# Side-chain preferences of a nanobody against an ABM domain-containing protein

The nanobody covered a mostly helical surface of its target, an ABM domain-containing protein, where charged side chains lay among prolines and a small hydrophobic patch. All structures and outcomes described here were computational predictions, not experimental measurements.

Target sequence: MIREAAMLHVKEGFEGEFEEAFRRAEPIISGMKGYLSHSLSKCMEKTHKYLLLVEWETLEDHTKGFRGSPEYQEWKALLHRFYSPFPVVEHFEDLSNSDRVKRKTD

Starting nanobody sequence: EVQLLESGGGEVQPGGSLRLSCAASGFTISSYNMHWYRQAPGKQREWVSTIFIDGKTIYAESVKGRFTISRDNAKNTLYLQMSSLRAEDTAVYYCARRNREAPGKFVWGQGTLVTVKP

Co-folded model of the target and the binder:
């Protein structure tokens, strides 16, 4: 499991539009081979700043599979117009994790 | 059975126009995001445009301002109006919908050929 991480700087005033565009984009990335999960988190200190994490089975599933796909072009068209500057994307291998608190069951 | 059938391709001169159609059966087109893709000879398939369930549209930069995606919900048909056609628009054009039963895959039509003569 490899974790893709990006700090997103969304143009001020476009936060709501970005969040809606991200919801439209979610099926694109979640439908890709090797995708495991993602999260989008909004920074509490800076309301235009977001943290995107995506978990992949392998590095190549992201860097060759997704990045080389026609679907990536749609992902870019939905999301890239919101960034100033464009994010630096990095990949991490987990070294340690703690258990998460379980969510309330519906 | 879910099926997509493209039509309207053909030969045109540079600067010309064509309207592609995609007749959908086995599902309601307005309940899905709908896509156009194209594939030129020897090249990877390329995303062209999407129309979302709520009617919002997005386009690849290479076609923006020249192509218009639309749908007619009463006819259950997706359209691509192409204008100001260029040689680089020569490709087989496919309409597509995501496959709910196999995430990460699309339901594709058989394609329609557009040839822009130099």
């Amino acid at each position: 499991m490899i974790r893709e991480a990006a700090m997103l700087h969304v143009k001020e005033g476009f936060e709501g539009e970005f969040e809606e565009a991200f919801r439209r984009a979610e099926p694109i990335i979640s439908g890709m081979k090797g995708y495991l999960s993602h999260s989008l988190s909004k920074c509490m200190e800076k309301t235009h700043k977001y943290l995107l994490l995506v978990e992949w089975e392998t590095l190549e599933d992201h860097t060759k599979g997704f990045r080389g796909s026609p679907e990536y072009q749609e992902w870019k068209a939905l999301l890239h117009r919101f960034y100033s500057p464009f994010p630096v994307v990095e990949h991490f291998e987990d070294l340690s994790n703690s258990d998460r608190v379980k969510r309330k069951t519906d | 059975e879910v099926q997509l059938l493209e039509s309207g391709g053909g030969e045109v001169q540079p600067g010309g126009s064509l309207r592609l159609s995609c007749a959908a059966s086995g599902f309601t087109i307005s309940s899905y995001n709908m896509h156009w893709y194209r594939q030129a000879p020897g090249k990877q398939r390329e995303w062209v445009s999407t129309i979302f369930i709520d009617g919002k549209t997005i386009y690849a930069e290479s076609v923006k301002g020249r192509f218009t995606i639309s749908r007619d919900n009463a006819k259950n048909t997706l359209y691509l109006q192409m204008s100001s056609l260029r040689a680089e628009d020569t490709a087989v054009y496919y309409c597509a919908r995501r496959n709910r039963e196999a995430p990460g895959k699309f339901v594709w039509g058989q394609g329609t050929l557009v040839t822009v003569k130099p």

Numbering is sequential along each chain and follows no antibody scheme. One helical stretch of the site ran from target Arg24 to Gly31, and another from Pro70 to Leu78. The binder's framework residues Tyr37, Gln44 and Trp47 lay against the latter, while its CDR2 and CDR3 loops reached both. Each variant was built from and compared with the best design so far, termed the template.

## G104D

The G104D variant showed improved predicted binding to the target. In CDR3, binder Gly104 had only grazed target Gly31, whereas aspartate rested against it. A target glycine leaves room for a neighbouring side chain, so closer packing may explain the gain. This variant became the template.

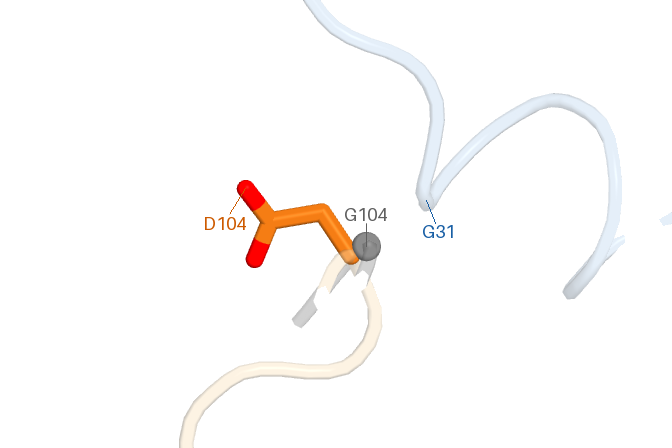
G104D beside target Gly31, with the old side chain in gray, the new one in orange and target residues in blue. Only one of the repeated predictions is pictured each time, with dashes for its possible hydrogen bonds; only those that persist from model to model count as bonds in the text.

## R98K

The R98K substitution was predicted to make the nanobody bind far worse. Binder Arg98, in CDR3, had lightly touched target Pro27, Ile28, Gly31 and Glu71, and with lysine no reliable complex emerged. Positive charge alone therefore seemed insufficient without arginine's broad, hydrogen-bonding guanidinium group. The template was retained.

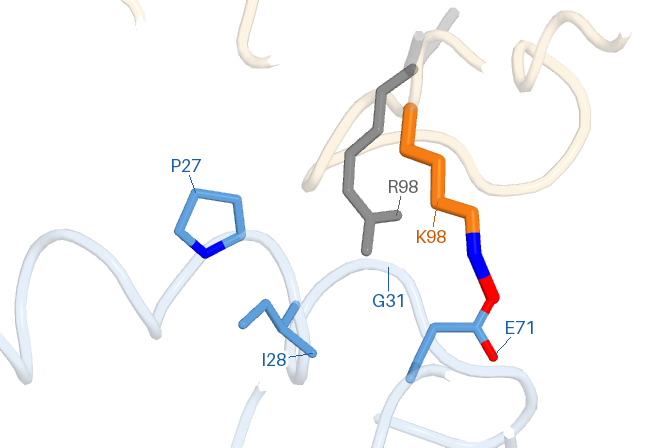
R98K beside target Pro27, Ile28, Gly31 and Glu71.

## F106Y

Upon F106Y, the modelled complex formed much less readily. Binder Phe106, in CDR3, had lain against target Glu71, but the tyrosine variant could not be placed with confidence. Its added hydroxyl may have been difficult to accommodate, and phenylalanine was kept.

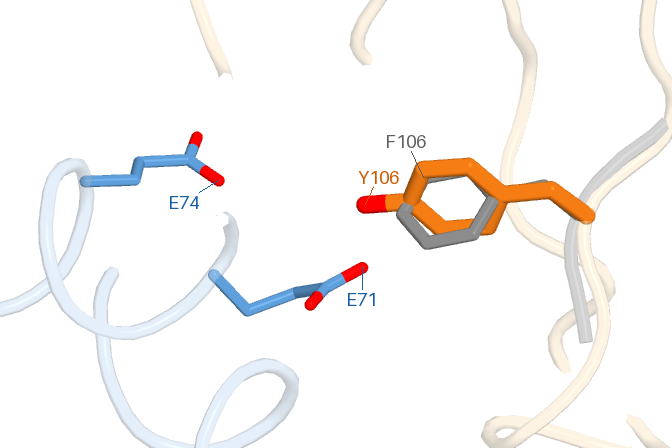
F106Y laid onto the template's pose, with target Glu71 and Glu74.

## K56S, R98N and D104G

The variant combining K56S, R98N and D104G showed greatly reduced predicted binding. In the template, binder Lys56 had rested on target Arg24, Arg98 had brushed the region around target Pro27, and Asp104 had met target Gly31. The variant had no dependable placement and was discarded. It undid the earlier gain at position 104, but the three effects could not be separated.

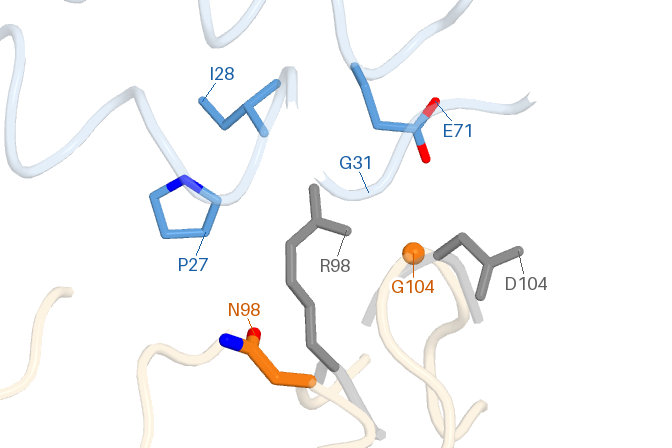
R98N and D104G laid onto the template's pose, with target Pro27, Ile28, Gly31 and Glu71.

## D54G

D54G made the nanobody bind far worse in the prediction. Binder Asp54, in CDR2, had formed a salt bridge with target Arg24, which glycine cannot supply, and no convincing complex remained. Loss of the charge pair was the likeliest cause, perhaps compounded by a more flexible loop. Aspartate was retained.

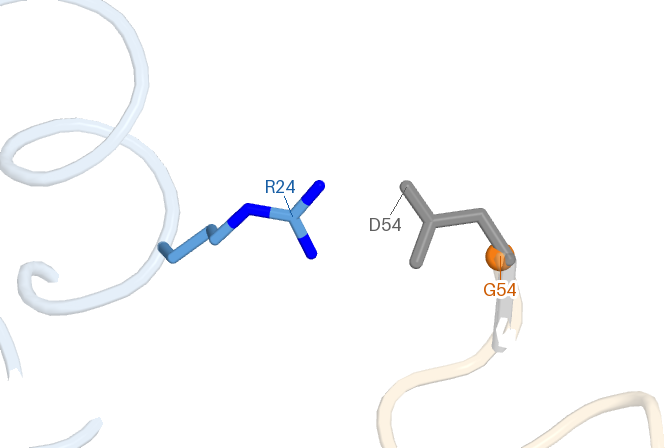
D54G superimposed on the template's pose, with target Arg24.

## R98N

Upon R98N alone, the complex was predicted to form much less readily. The light contacts of binder Arg98 with both target helices gave way to an uncertain placement, possibly because asparagine is too short and lacks a charge. This substitution was thus sufficient for a large loss without K56S or D104G, and it was not kept.

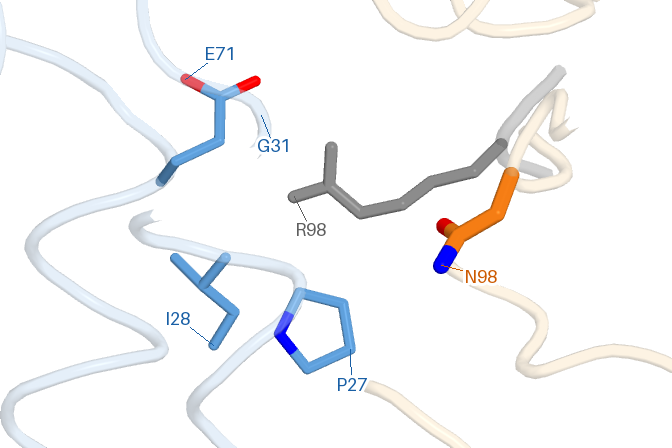
R98N superimposed on the template's pose, with target Pro27, Ile28, Gly31 and Glu71.

## F52Q

The F52Q variant showed sharply reduced computed binding. Binder Phe52, in CDR2, had packed against target Arg24 and Leu78, linking the two helical stretches. Glutamine gave no reliable binding mode, plausibly because a flexible amide could not replace a flat, nonpolar ring. The template stood.

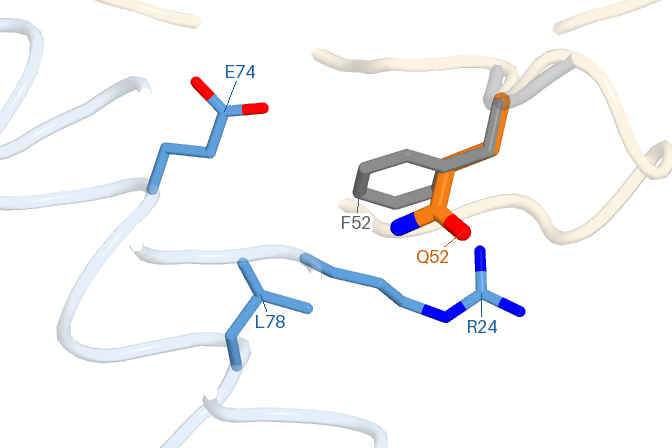
F52Q laid onto the template's pose, with target Arg24, Glu74 and Leu78.

## R98Q, P103L and F106I

Together, R98Q, P103L and F106I were predicted to make the nanobody bind far worse. Binder Arg98 and Pro103 had both skimmed the surface around target Gly31, while Phe106 had leaned on target Glu71. With all three CDR3 residues replaced, the complex was poorly defined and no single substitution could be blamed. None was carried forward.

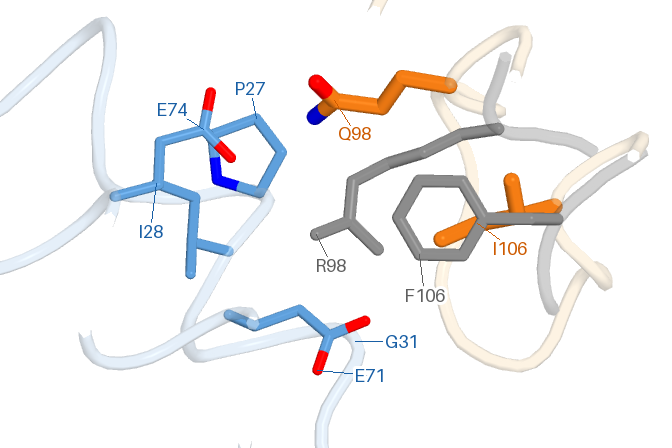
R98Q and F106I laid onto the template's pose, with target Pro27, Ile28, Gly31, Glu71 and Glu74.

## R98G

Upon R98G, the modelled complex formed far less readily. Glycine removed the binder side chain that had reached target Pro27, Ile28, Gly31 and Glu71, leaving no trustworthy arrangement of the chains. Added flexibility in CDR3 may have contributed, but the absence of arginine was the feature shared with R98K and R98N. The template was unchanged.

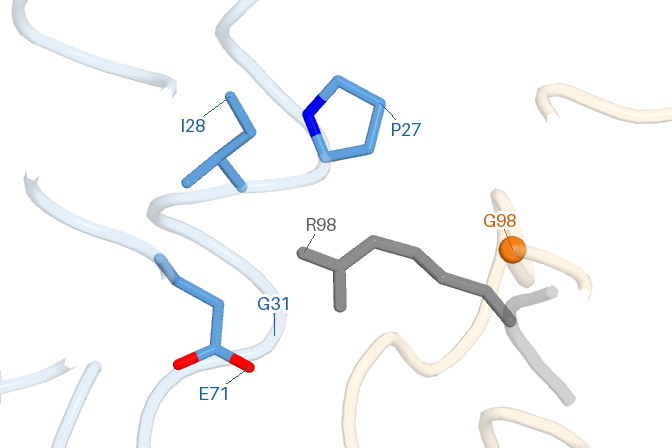
R98G overlaid on the template's pose, with target Pro27, Ile28, Gly31 and Glu71.

## R98V

The R98V variant showed much weaker predicted binding. Although binder Arg98 had bordered the nonpolar target residues Pro27 and Ile28, hydrophobic valine produced no well-defined complex and was set aside. Arginine's reach and polar tip apparently mattered more than its slight contacts suggested.

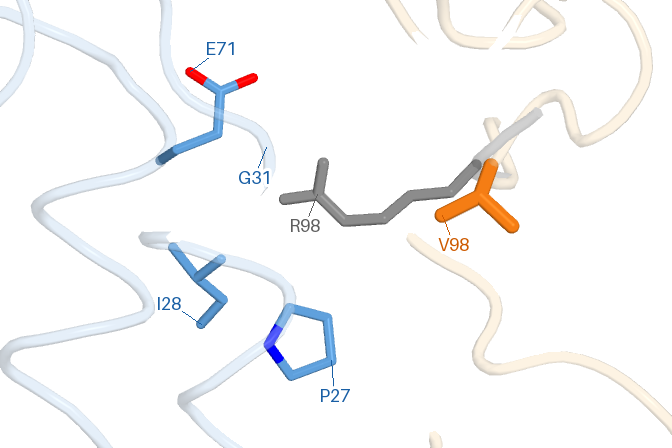
R98V overlaid on the template's pose, with target Pro27, Ile28, Gly31 and Glu71.

## K56I

K56I was predicted to make the nanobody bind far better. Binder Lys56, in CDR2, had packed against target Arg24 while holding its positive charge near target Arg81. Isoleucine preserved the packing and removed the charge, which probably relieved repulsion. Elsewhere, binder Pro103 gained a contact with target Pro27, and binder Ile58 lost one with target Glu74. The variant, carrying G104D and K56I, became the template.

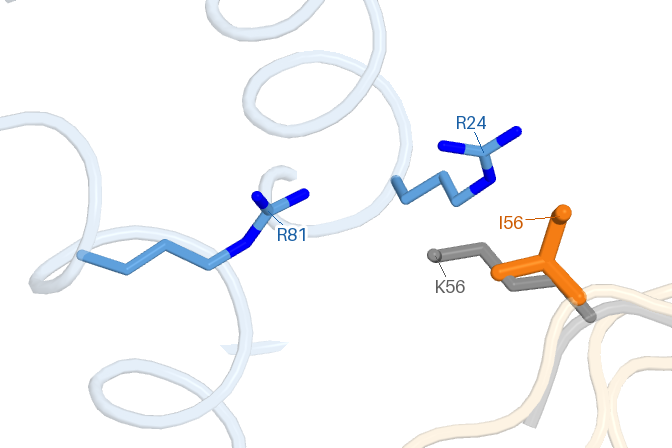
K56I beside target Arg24 and Arg81.

## T50H

Upon T50H, the computed complex formed much less readily. Binder Thr50, in CDR2, had hydrogen-bonded to target Glu74. Histidine also made such a bond and added packing on that residue, but binder Pro103 lost its contact with target Pro27. The larger ring may have shifted the fit, although the contacts did not fully explain so large a decline. Threonine was kept.

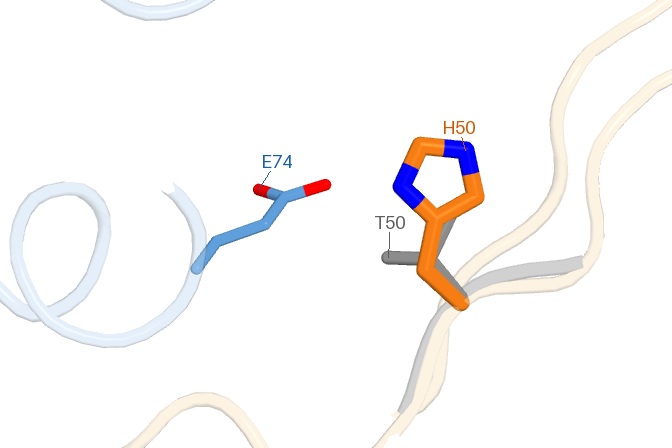
T50H beside target Glu74.

## D54K, I56D and R98N

The variant with D54K, I56D and R98N showed greatly reduced predicted binding. Binder Asp54 and Ile56 had engaged target Arg24 by a salt bridge and by packing, respectively, and in this template binder Arg98 rested on target Pro27. No credible complex survived the changes, and they were dropped. Lysine at position 54 might have repelled target Arg24, but R98N had already caused a large loss by itself.

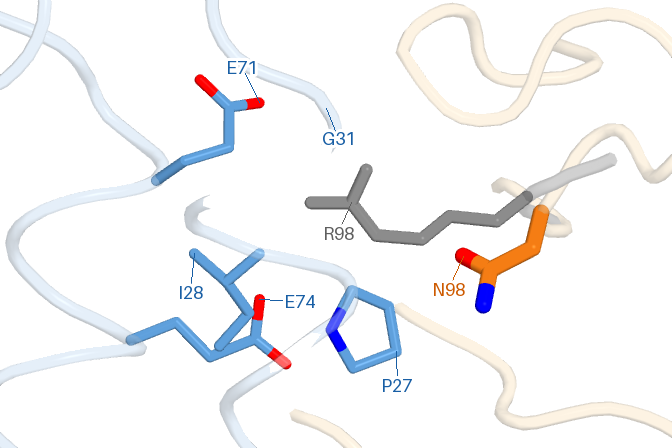
R98N laid onto the template's pose, with target Pro27, Ile28, Gly31, Glu71 and Glu74.

## I56L, R98P and F106Y

In combination, I56L, R98P and F106Y made the nanobody bind far worse in the model. The replaced binder residues had contacted target Arg24, Pro27 and, marginally, Glu71, respectively, and the variant could not be positioned reliably. Both F106Y and the removal of Arg98 had been costly alone, so little could be inferred about leucine at position 56. The template was retained.

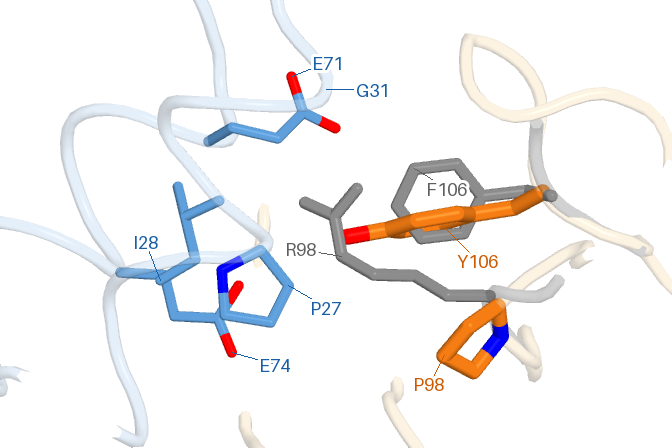
R98P and F106Y laid onto the template's pose, with target Pro27, Ile28, Gly31, Glu71 and Glu74.

## F52D

Upon F52D, the complex was expected to form far less readily. Aspartate might in principle have paired with target Arg24, but it offered little to replace the packing of binder Phe52 on that residue and target Leu78. The variant had no clear binding mode, consistent with a need for nonpolar surface here, and was discarded.

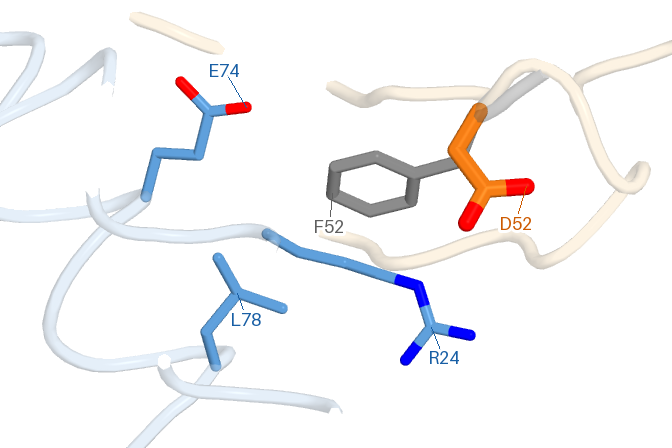
F52D superimposed on the template's pose, with target Arg24, Glu74 and Leu78.

## F52H

The F52H variant showed far poorer predicted binding. Histidine kept an aromatic ring where binder Phe52 had met target Arg24 and Leu78, yet the docking was again uncertain. Together with F52Q and F52D, this suggested that the size and hydrophobicity of the phenyl ring mattered. Phenylalanine stayed in the template.

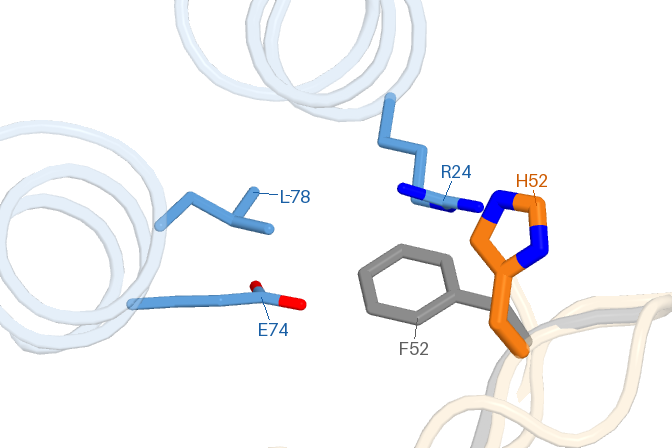
F52H superimposed on the template's pose, with target Arg24, Glu74 and Leu78.

## H35N, N99D and D104G

Jointly, H35N, N99D and D104G were predicted to make the nanobody bind better. In CDR1, binder His35 had hydrogen-bonded to target Glu74, which Asn35 only brushed. In CDR3, neither Asn99 nor Asp99 made a lasting target contact, and the return to Gly104 loosened the packing on target Gly31. These contacts did not explain the improvement, and no substitution could be credited individually. All three were carried forward.

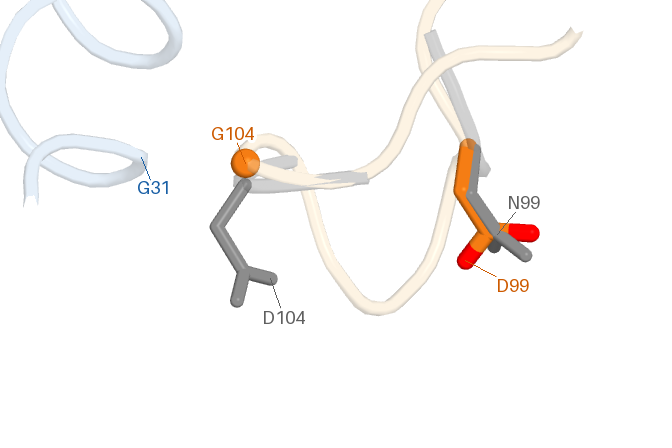
D104G and N99D, shown with target Gly31.

## The design carrying H35N, K56I and N99D

This last variant was the best overall, with a confidently modelled interface and far better predicted binding than the start. Because position 104 had returned to glycine, it differed from the start only by H35N, K56I and N99D.

Final nanobody sequence: EVQLLESGGGEVQPGGSLRLSCAASGFTISSYNMNWYRQAPGKQREWVSTIFIDGITIYAESVKGRFTISRDNAKNTLYLQMSSLRAEDTAVYYCARRDREAPGKFVWGQGTLVTVKP

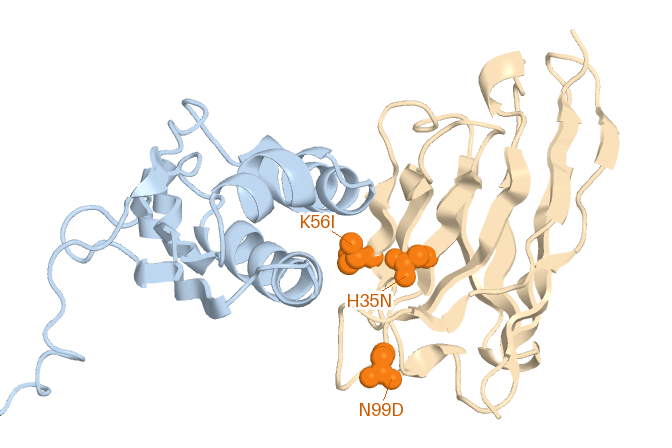
The whole final complex, with the target in pale blue, the binder in pale orange and the side chains that differ from the start as orange spheres.

## What the predictions favoured

Around target Arg24, the predictions favoured a binder with an acidic Asp54 for the salt bridge, a hydrophobic Phe52 that also reached target Leu78, and an uncharged Ile56. Near target Glu74, they preferred the small hydrogen-bonding Thr50 to histidine. Binder position 98 accepted none of the replacements tried for arginine. In the final model, Arg98 packed on target Pro27, hydrogen-bonded to its backbone and formed a salt bridge with target Glu74, thereby joining both helices.

The rest of that interface included binder Pro103 on target Pro27 and binder Ile58 on target Ala77 and Leu78. Framework residues Tyr37, Gln44, Arg45 and Trp47 surrounded target Pro70, with Tyr37 and Arg45 also making polar contacts to target Glu71, although these four were never varied.

The predictions disfavoured lysine at binder position 56 near the target's arginines, polar replacements for Phe52, glycine at 54, tyrosine in place of Phe106 and the loss of Arg98. Aspartate at 104 helped in one background but was dispensable in another. Overall, they favoured nonpolar packing across the two helices, with complementary charges facing target Arg24, Glu71 and Glu74.